# Fitting a minibinder to a peptidase A2 domain

How can one small protein cover greasy side chains while also satisfying exposed backbone and charged groups? That is the problem posed by this site on a peptidase A2 domain-containing protein from Bacteroidota. The starting binder, 63 residues long, meets it with two helices joined by a long loop.

Target sequence: MAKIPVELIELEHHNYHLLVQGKFEDGEKGYWIIDTGASKTVFDKKLEQYYTLVEPASDEEYQSAGISEGMVETGVGELQAMAFGKLKIKAQKVALINLEHVNEIYRKYRDVRICGLLGSDLLKKYQCVIDYKYETISFSRPRK

Starting binder: MLEELREIARGYRREVMPELKPLRKSGDGIPMTEAEIEAIASKLFRLYLSALIAVAEEEEKQQ

Folding the sequences together gives this model.
Amino acid sequence: MAKIPVELIELEHHNYHLLVQGKFEDGEKGYWIIDTGASKTVFDKKLEQYYTLVEPASDEEYQSAGISEGMVETGVGELQAMAFGKLKIKAQKVALINLEHVNEIYRKYRDVRICGLLGSDLLKKYQCVIDYKYETISFSRPRK
Amino acid sequence: MLEELREIARGYRREVMPELKPLRKSGDGIPMTEAEIEAIASKLFRLYLSALIAVAEEEEKQQ
């Protein structure tokens, strides 16, 4: 188990955002927005140094466009392992989305790099506990 | 003013919305519903707007 601080930020009336710092293999920091309302974890498409793009062998490996109603996909990257405190999250697939213009503004405000949204898929996998009293999040190894 | 706000919203959606593709036959992707995509876009829009407001408020304090 790793217990690390979260930054509780009120950016507008009664709207608190939770930031948790992760560390990439090169030692650089990346901040994640904890988003229990998101079913999937997403990562910044522009941070190409930290993931390998997961591409199909050809365009013919997609299902027919007419049957994709209700379900779609974004780009997918294999995100490198990251450390959250003492616990390392193993490399895994994440959905990719462009966070560039959020970061262009946010960096002026807080001098931090938001690298992604930490969604329920990872929060559940690592048995996370979010503690508003002590302003911490804990990560535990996945269950076998 | 209204048209300026509409243009900001249009511009933001163009920049944030991911390239949407059909599901992969291999099953090695990350399928999402339209609602899941909209939730992500909405979260990012609120972050963007909140950051803009925070910067503007900080600039006013320095006058």

All structures and outcomes here are computed predictions, and none has been measured. Each variant is made from, and compared with, the best design so far, called the template. Residues belong to the binder unless marked as the target's.

## The loop and its flanking helices

If the E15D/K21P variant were made, would it lose grip on the target?

Result: Yes, its predicted grip loosens greatly. In the template, E15 in helix 1 rests against target H101, and K21 in the loop pairs its backbone with that of target E73. Proline lacks an amide hydrogen and could upset that pairing, but the variant cannot be placed reliably, and neither mutation can be singled out.

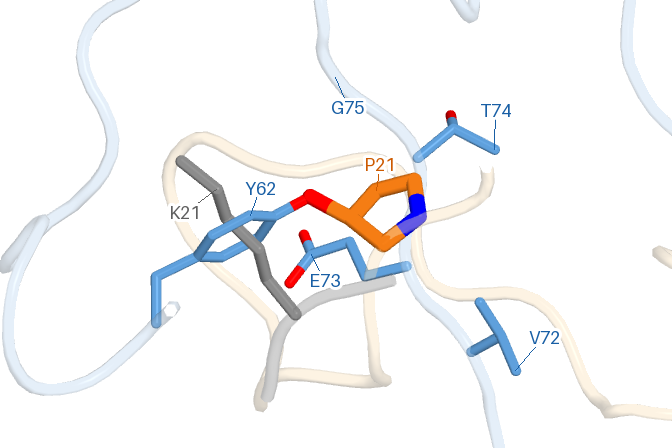
K21P near target Y62 and E73, with the old side chain gray, the new one orange and target residues blue. Each close-up shows one of several predicted models, with close polar atoms joined by dashes; the text follows the consensus of the predictions, so the two can differ.

What is the expected effect of L23V/E36D on binding?

Result: Little change is expected, and the template stays. Loop position 23 loses its backbone hydrogen bond to target Q63 but reaches target S68. In helix 2, the shorter D36 keeps a hydrogen bond to target S39 and gives up the salt bridge to target K40. New packing by M17 and I37 may compensate.

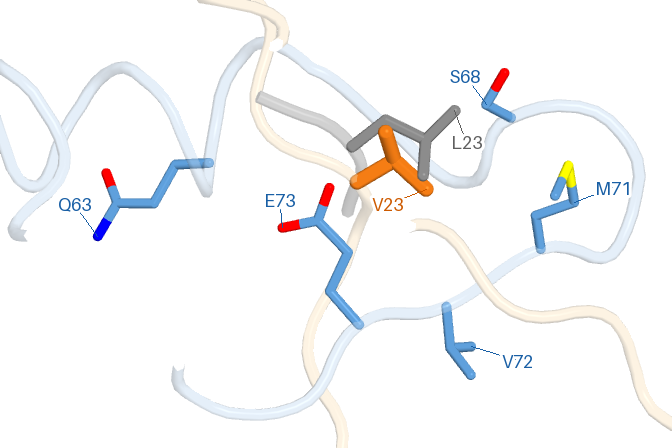
L23V among target Q63, S68, M71 and V72.

Does L44I/A54N render the binder less effective?

Result: Yes, it is predicted to be far less effective. The template's helix 2 sets L44 against target I97, L99 and L117, and A54 against target Y109. The variant has no dependable bound structure. Either isoleucine's different branching or asparagine's polarity could suit these hydrophobic surfaces poorly.

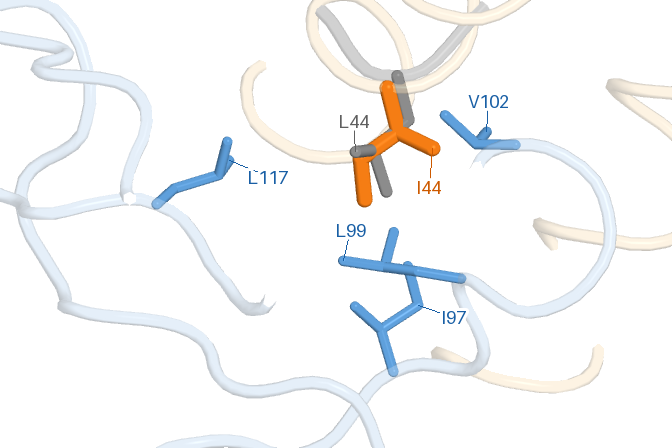
L44I beside target I97, L99 and L117.

Should we worry that L23I/L44N might wreck binding?

Result: Yes, binding is predicted to worsen sharply. Again the variant's placement is uncertain. Polar asparagine seems a poor match for the hydrophobic patch under L44, although the accompanying loop mutation prevents a firm attribution.

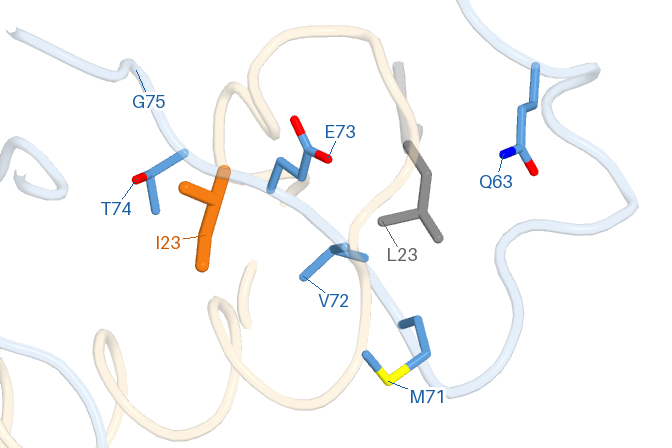
L23I near target Q63, M71 and E73, with the variant laid onto the earlier design's pose.

Would choosing E19Q give us a better binder?

Result: No, the prediction is a worse binder. E19, in the loop, only grazes target E73, T74 and G75. Glutamine keeps its size and removes its charge, yet the variant finds no reliable placement. Such faint contacts do not explain the loss.

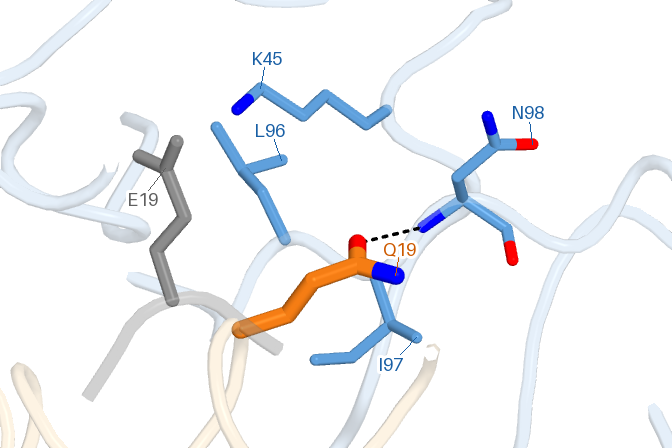
E19Q with target K45, I97 and N98.

## The helix faces and the target's hydrophobic surface

Would the L47F variant lose grip on the target?

Result: No, its predicted grip tightens, and it becomes the template. Leucine at this helix 2 position touches target H17, I33 and V102. Phenylalanine keeps those partners and adds target L19, Y106 and I114, suggesting that the ring fills spare room in a pocket. Elsewhere, V16 gains a backbone hydrogen bond with target N98, and M17 replaces P18 against target T74 and I97.

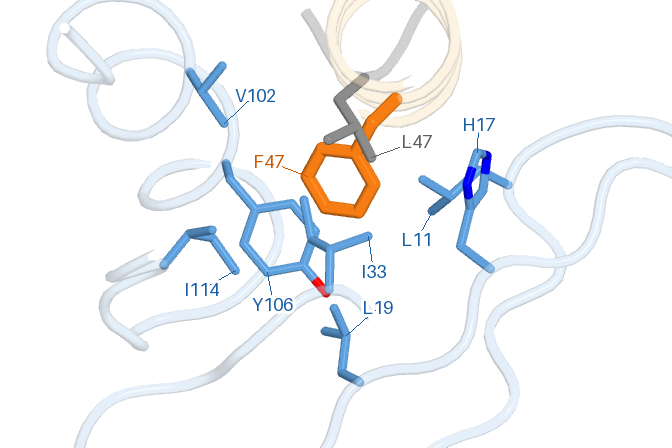
L47F among target H17, L19, I33, V102, Y106 and I114.

What should we expect Y12F/A51G to do to binding?

Result: It is expected to enhance binding, and both mutations join the template. Without its hydroxyl, residue 12 in helix 1 trades a hydrogen bond and packing with target H101 for nonpolar contact with target V102. In helix 2, residue 51 stops packing against target Y106, which now hydrogen-bonds to the backbones of G51 and F47. Removing the methyl may let that tyrosine approach, but neither mutation is tested alone.

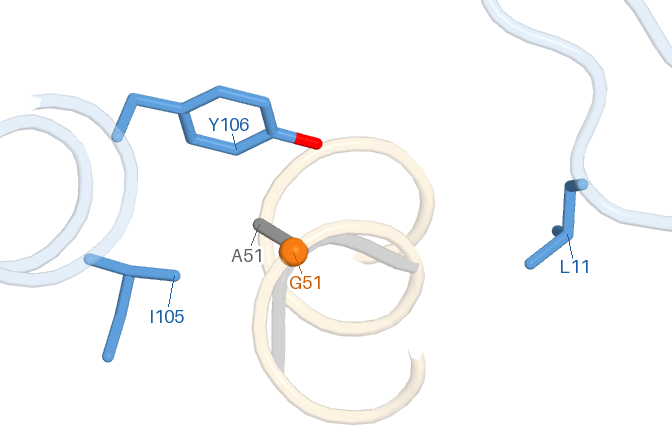
A51G beside target L11, I105 and Y106.

## Where helix 1 meets the loop

Does E19Q/L23I make the binder less effective?

Result: Yes, far less effective in the prediction. Q19 hydrogen-bonds to the backbone of target N98, while E15 and V16 lose their bonds to that residue. Position 23 retains only its contact with target E73. The loop appears to be reseated, and either mutation could be responsible.

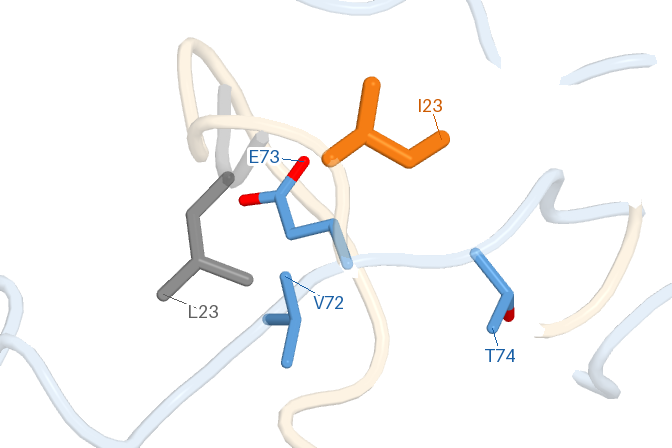
L23I near target V72, E73 and T74, with the old binder laid onto the new pose.

Is there reason to worry about E19Q alone on this template?

Result: Yes, predicted binding is far worse. The binder shifts, and Q19 settles against target I97 and N98, bonding to the latter's backbone. E15 and V16 again lose their bonds to target N98, so this disruption does not require L23I.

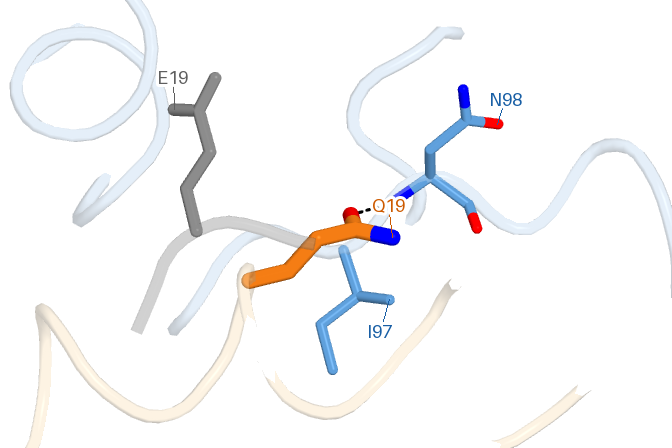
E19Q beside target I97 and N98, with the old binder laid onto the new pose.

Would ordering E15M/L23I give us a better binder than we have now?

Result: Yes, a better binder is predicted, and it becomes the template. M15 preserves glutamate's contacts with target H101 and N98 without the charge. I23 keeps leucine's backbone bond and packing, and also presses against target Q63 and G66. A closer loop fit is plausible, though the credit belongs to the pair.

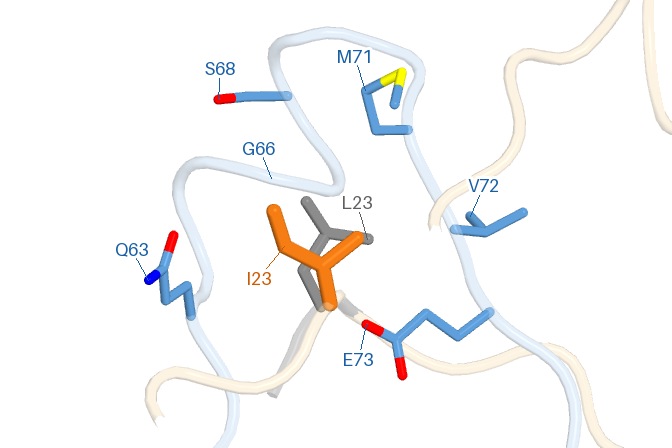
L23I among target Q63, G66, M71, V72 and E73.

## The loop and the ends of helix 2

If we made E19Q/D28L, would its grip loosen?

Result: Yes, its modelled grip loosens greatly. Q19 again engages target N98 as V16 lets go. Farther along the loop, residue 28 exchanges its backbone hydrogen bond to target K93 for packing against target V54 and P56, and R24 loses its bond to target V54. Both regions may contribute.

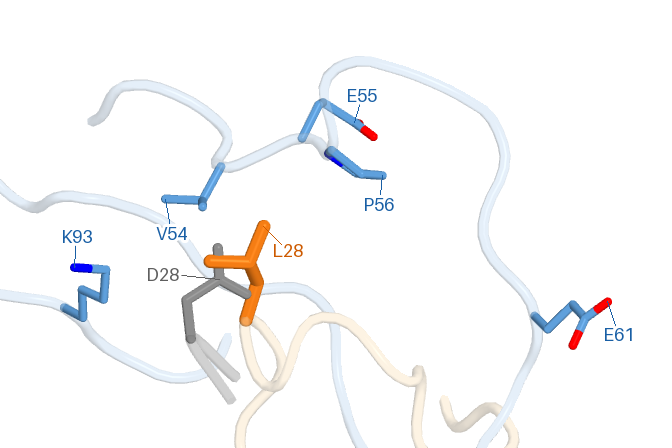
D28L near target V54, P56 and K93.

In short, what is the expected effect of E34V?

Result: It is expected to diminish binding. Residue 34, at the start of helix 2, keeps its backbone bond with target G70, so its own contacts offer no explanation. F12 loses touch with target V102, and I23 with target V72. Valine's weaker preference for helices might be felt at a distance.

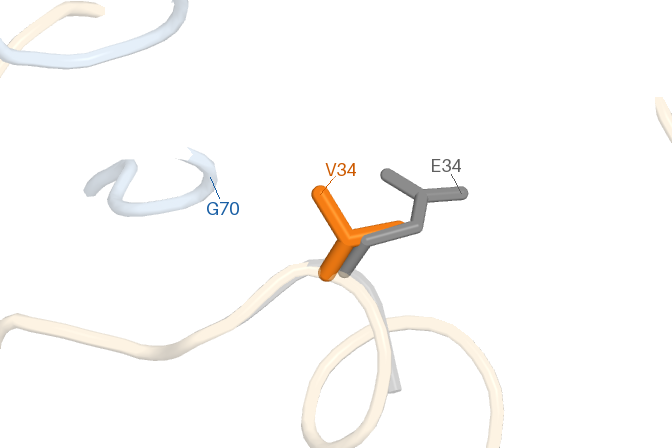
E34V beside target G70.

Does E19Q/E58Q leave the binder less effective?

Result: Yes, it is computed to be far less effective. Q58, late in helix 2, merely brushes target K108 and Y109. Q19 makes no bond to target N98 this time, yet V16 still loses its own, and M17 leaves target I97. Direct competition for target N98 is therefore unlikely to be the whole story.

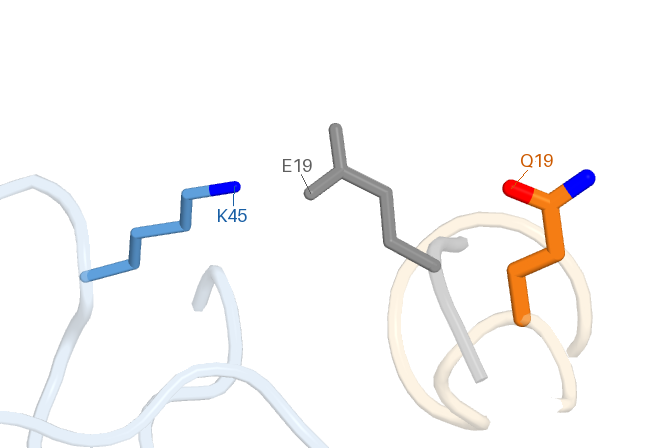
E19Q with target K45.

Should E19Q by itself concern us on the current template?

Result: Yes, binding is predicted to fall steeply. Q19 contacts target I97 and N98, while M17 and V16 lose their respective holds on them. Since every Q19 variant fares worse despite differing contacts, glutamate's charge may help position the loop.

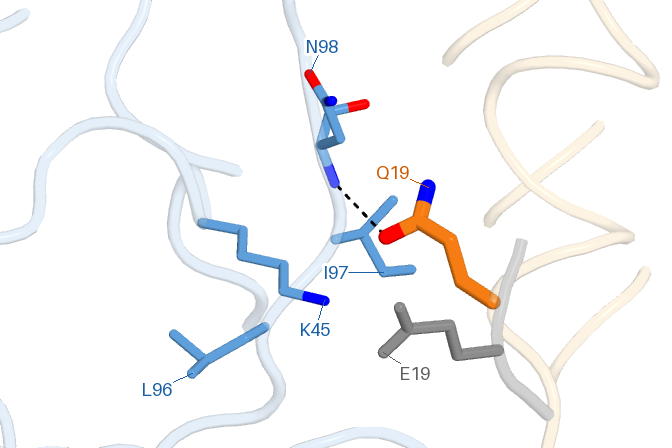
E19Q near target K45, L96, I97 and N98.

Would E58Q alone give us a better binder?

Result: No, a roughly equivalent one is predicted, so the template stays. E58 has no lasting contact with the target. Glutamine reaches target Y109, while P22 slips off target Y62. This peripheral position seems tolerant, which points to E19Q as the trouble in their earlier pairing.

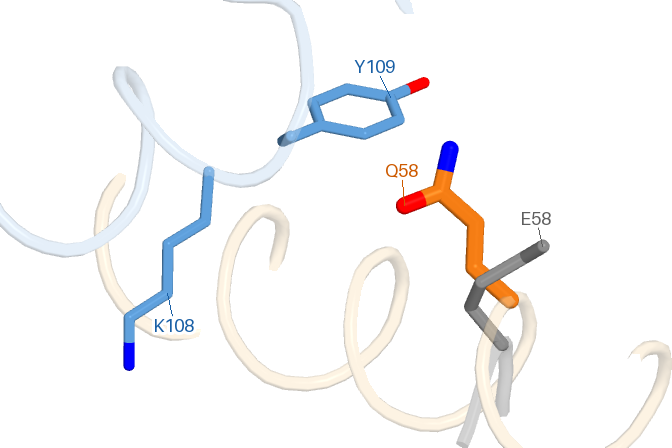
E58Q beside target K108 and Y109.

## The middle of the loop

Would the D28L/E58Q variant hold the target less firmly?

Result: Yes, its predicted hold weakens. L28 touches target V54 but lacks the backbone bond to target K93, and Q58 only skims the surface. R24 and I37 also lose some packing. Because E58Q alone changes little, D28L is the likelier cause.

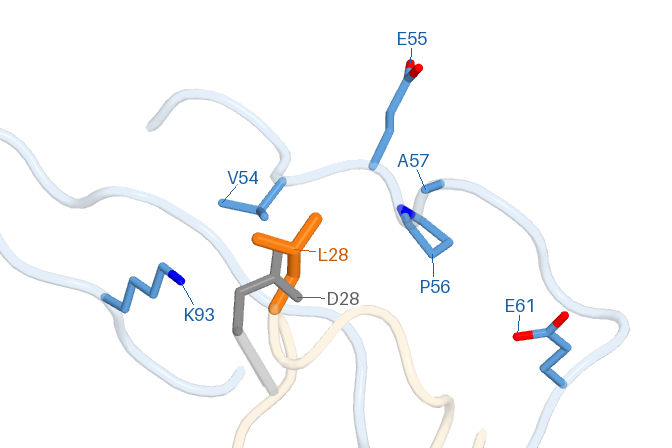
D28L with target V54, P56 and K93.

What effect should we expect from D28Y?

Result: It is expected to diminish binding. Tyrosine lies against target P56 and A57, but the bond to target K93 disappears, and R24 loses contact with target V54 and V76. As leucine also forfeits the bond to target K93, aspartate may support a loop shape that these bulkier residues do not.

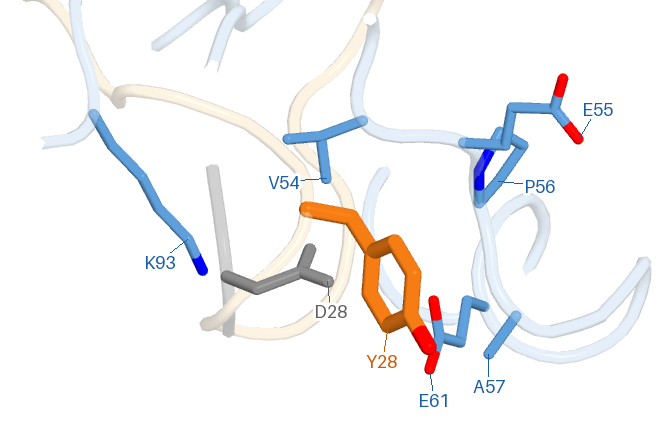
D28Y near target P56, A57 and K93.

Does K21Y/I23F render the binder less effective?

Result: Yes, it is modelled as less effective. The binder shifts, and residue 21 loses both its packing against target Y62 and its backbone pairing with target E73. Residue 23 abandons its bond to target Q63 and moves onto target G75, V76 and A95. One or both rings may be too bulky for the original arrangement.

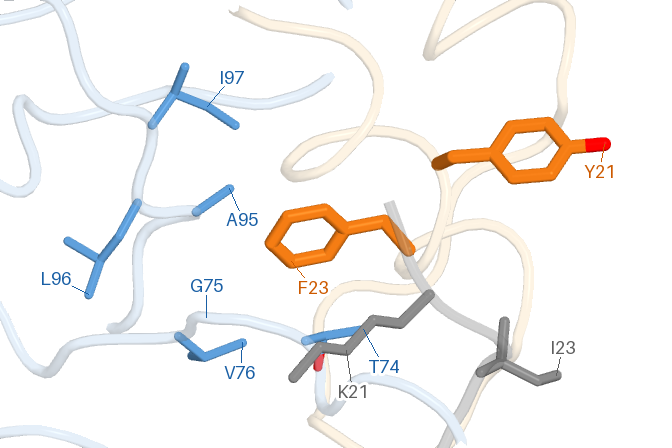
K21Y/I23F near target G75, V76 and A95, with the old binder laid onto the new pose.

Should we worry that R24D might spoil binding?

Result: Yes, binding is predicted to become far worse. Arginine forms a salt bridge with target E73, bonds to the backbone of target V54, and lies along target Y62 and V76. Aspartate loses all of this and puts a negative charge near target E61, where repulsion probably adds to the cost. The neighbouring I23 also loses its bond to target Q63.

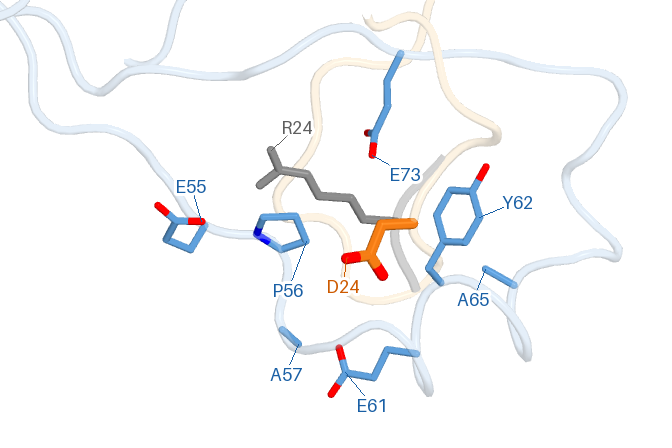
R24D among target E61, Y62 and E73.

## The interface as a whole

The best design carries Y12F/E15M/L23I/L47F/A51G. It is predicted to bind far better than the starting design, and its interface is modelled with confidence.

Final binder: MLEELREIARGFRRMVMPELKPIRKSGDGIPMTEAEIEAIASKLFRFYLSGLIAVAEEEEKQQ

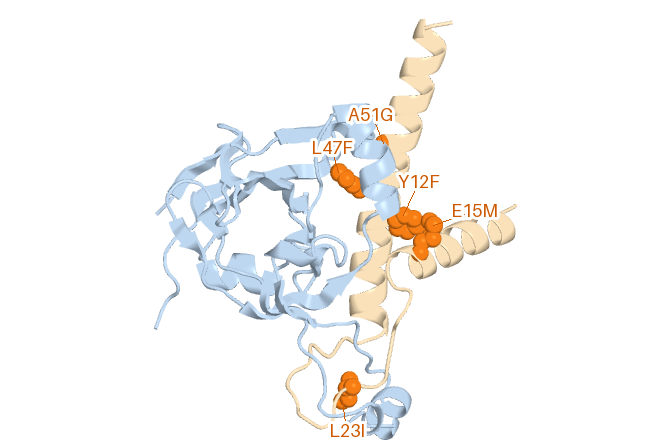
The final complex, with the target pale blue, the binder pale orange and side chains that differ from the start as orange spheres.

On helix 2, the predictions favor a hydrophobic face with phenylalanine at 47, the only improvement traced to a single mutation. They also favor keeping leucine at 44 against target L99 and L117, although its replacements are tested only alongside other mutations. F12 with G51, and M15 with I23, are favored as pairs.

In the loop, the predictions favor preserving backbone pairing at 21 and 23, an aliphatic side chain at 23, a long, positive arginine at 24, and the acidic E19 and D28. I30 and I40 supply further packing but are never varied.

The changes to avoid, by these predictions, are glutamine at 19, aspartate at 24, bulky hydrophobic residues at 28 and valine at 34. Paired mutations also cast doubt on proline or tyrosine at 21 and phenylalanine at 23. New contacts seem most useful here when the loop's backbone hydrogen bonds to the target survive.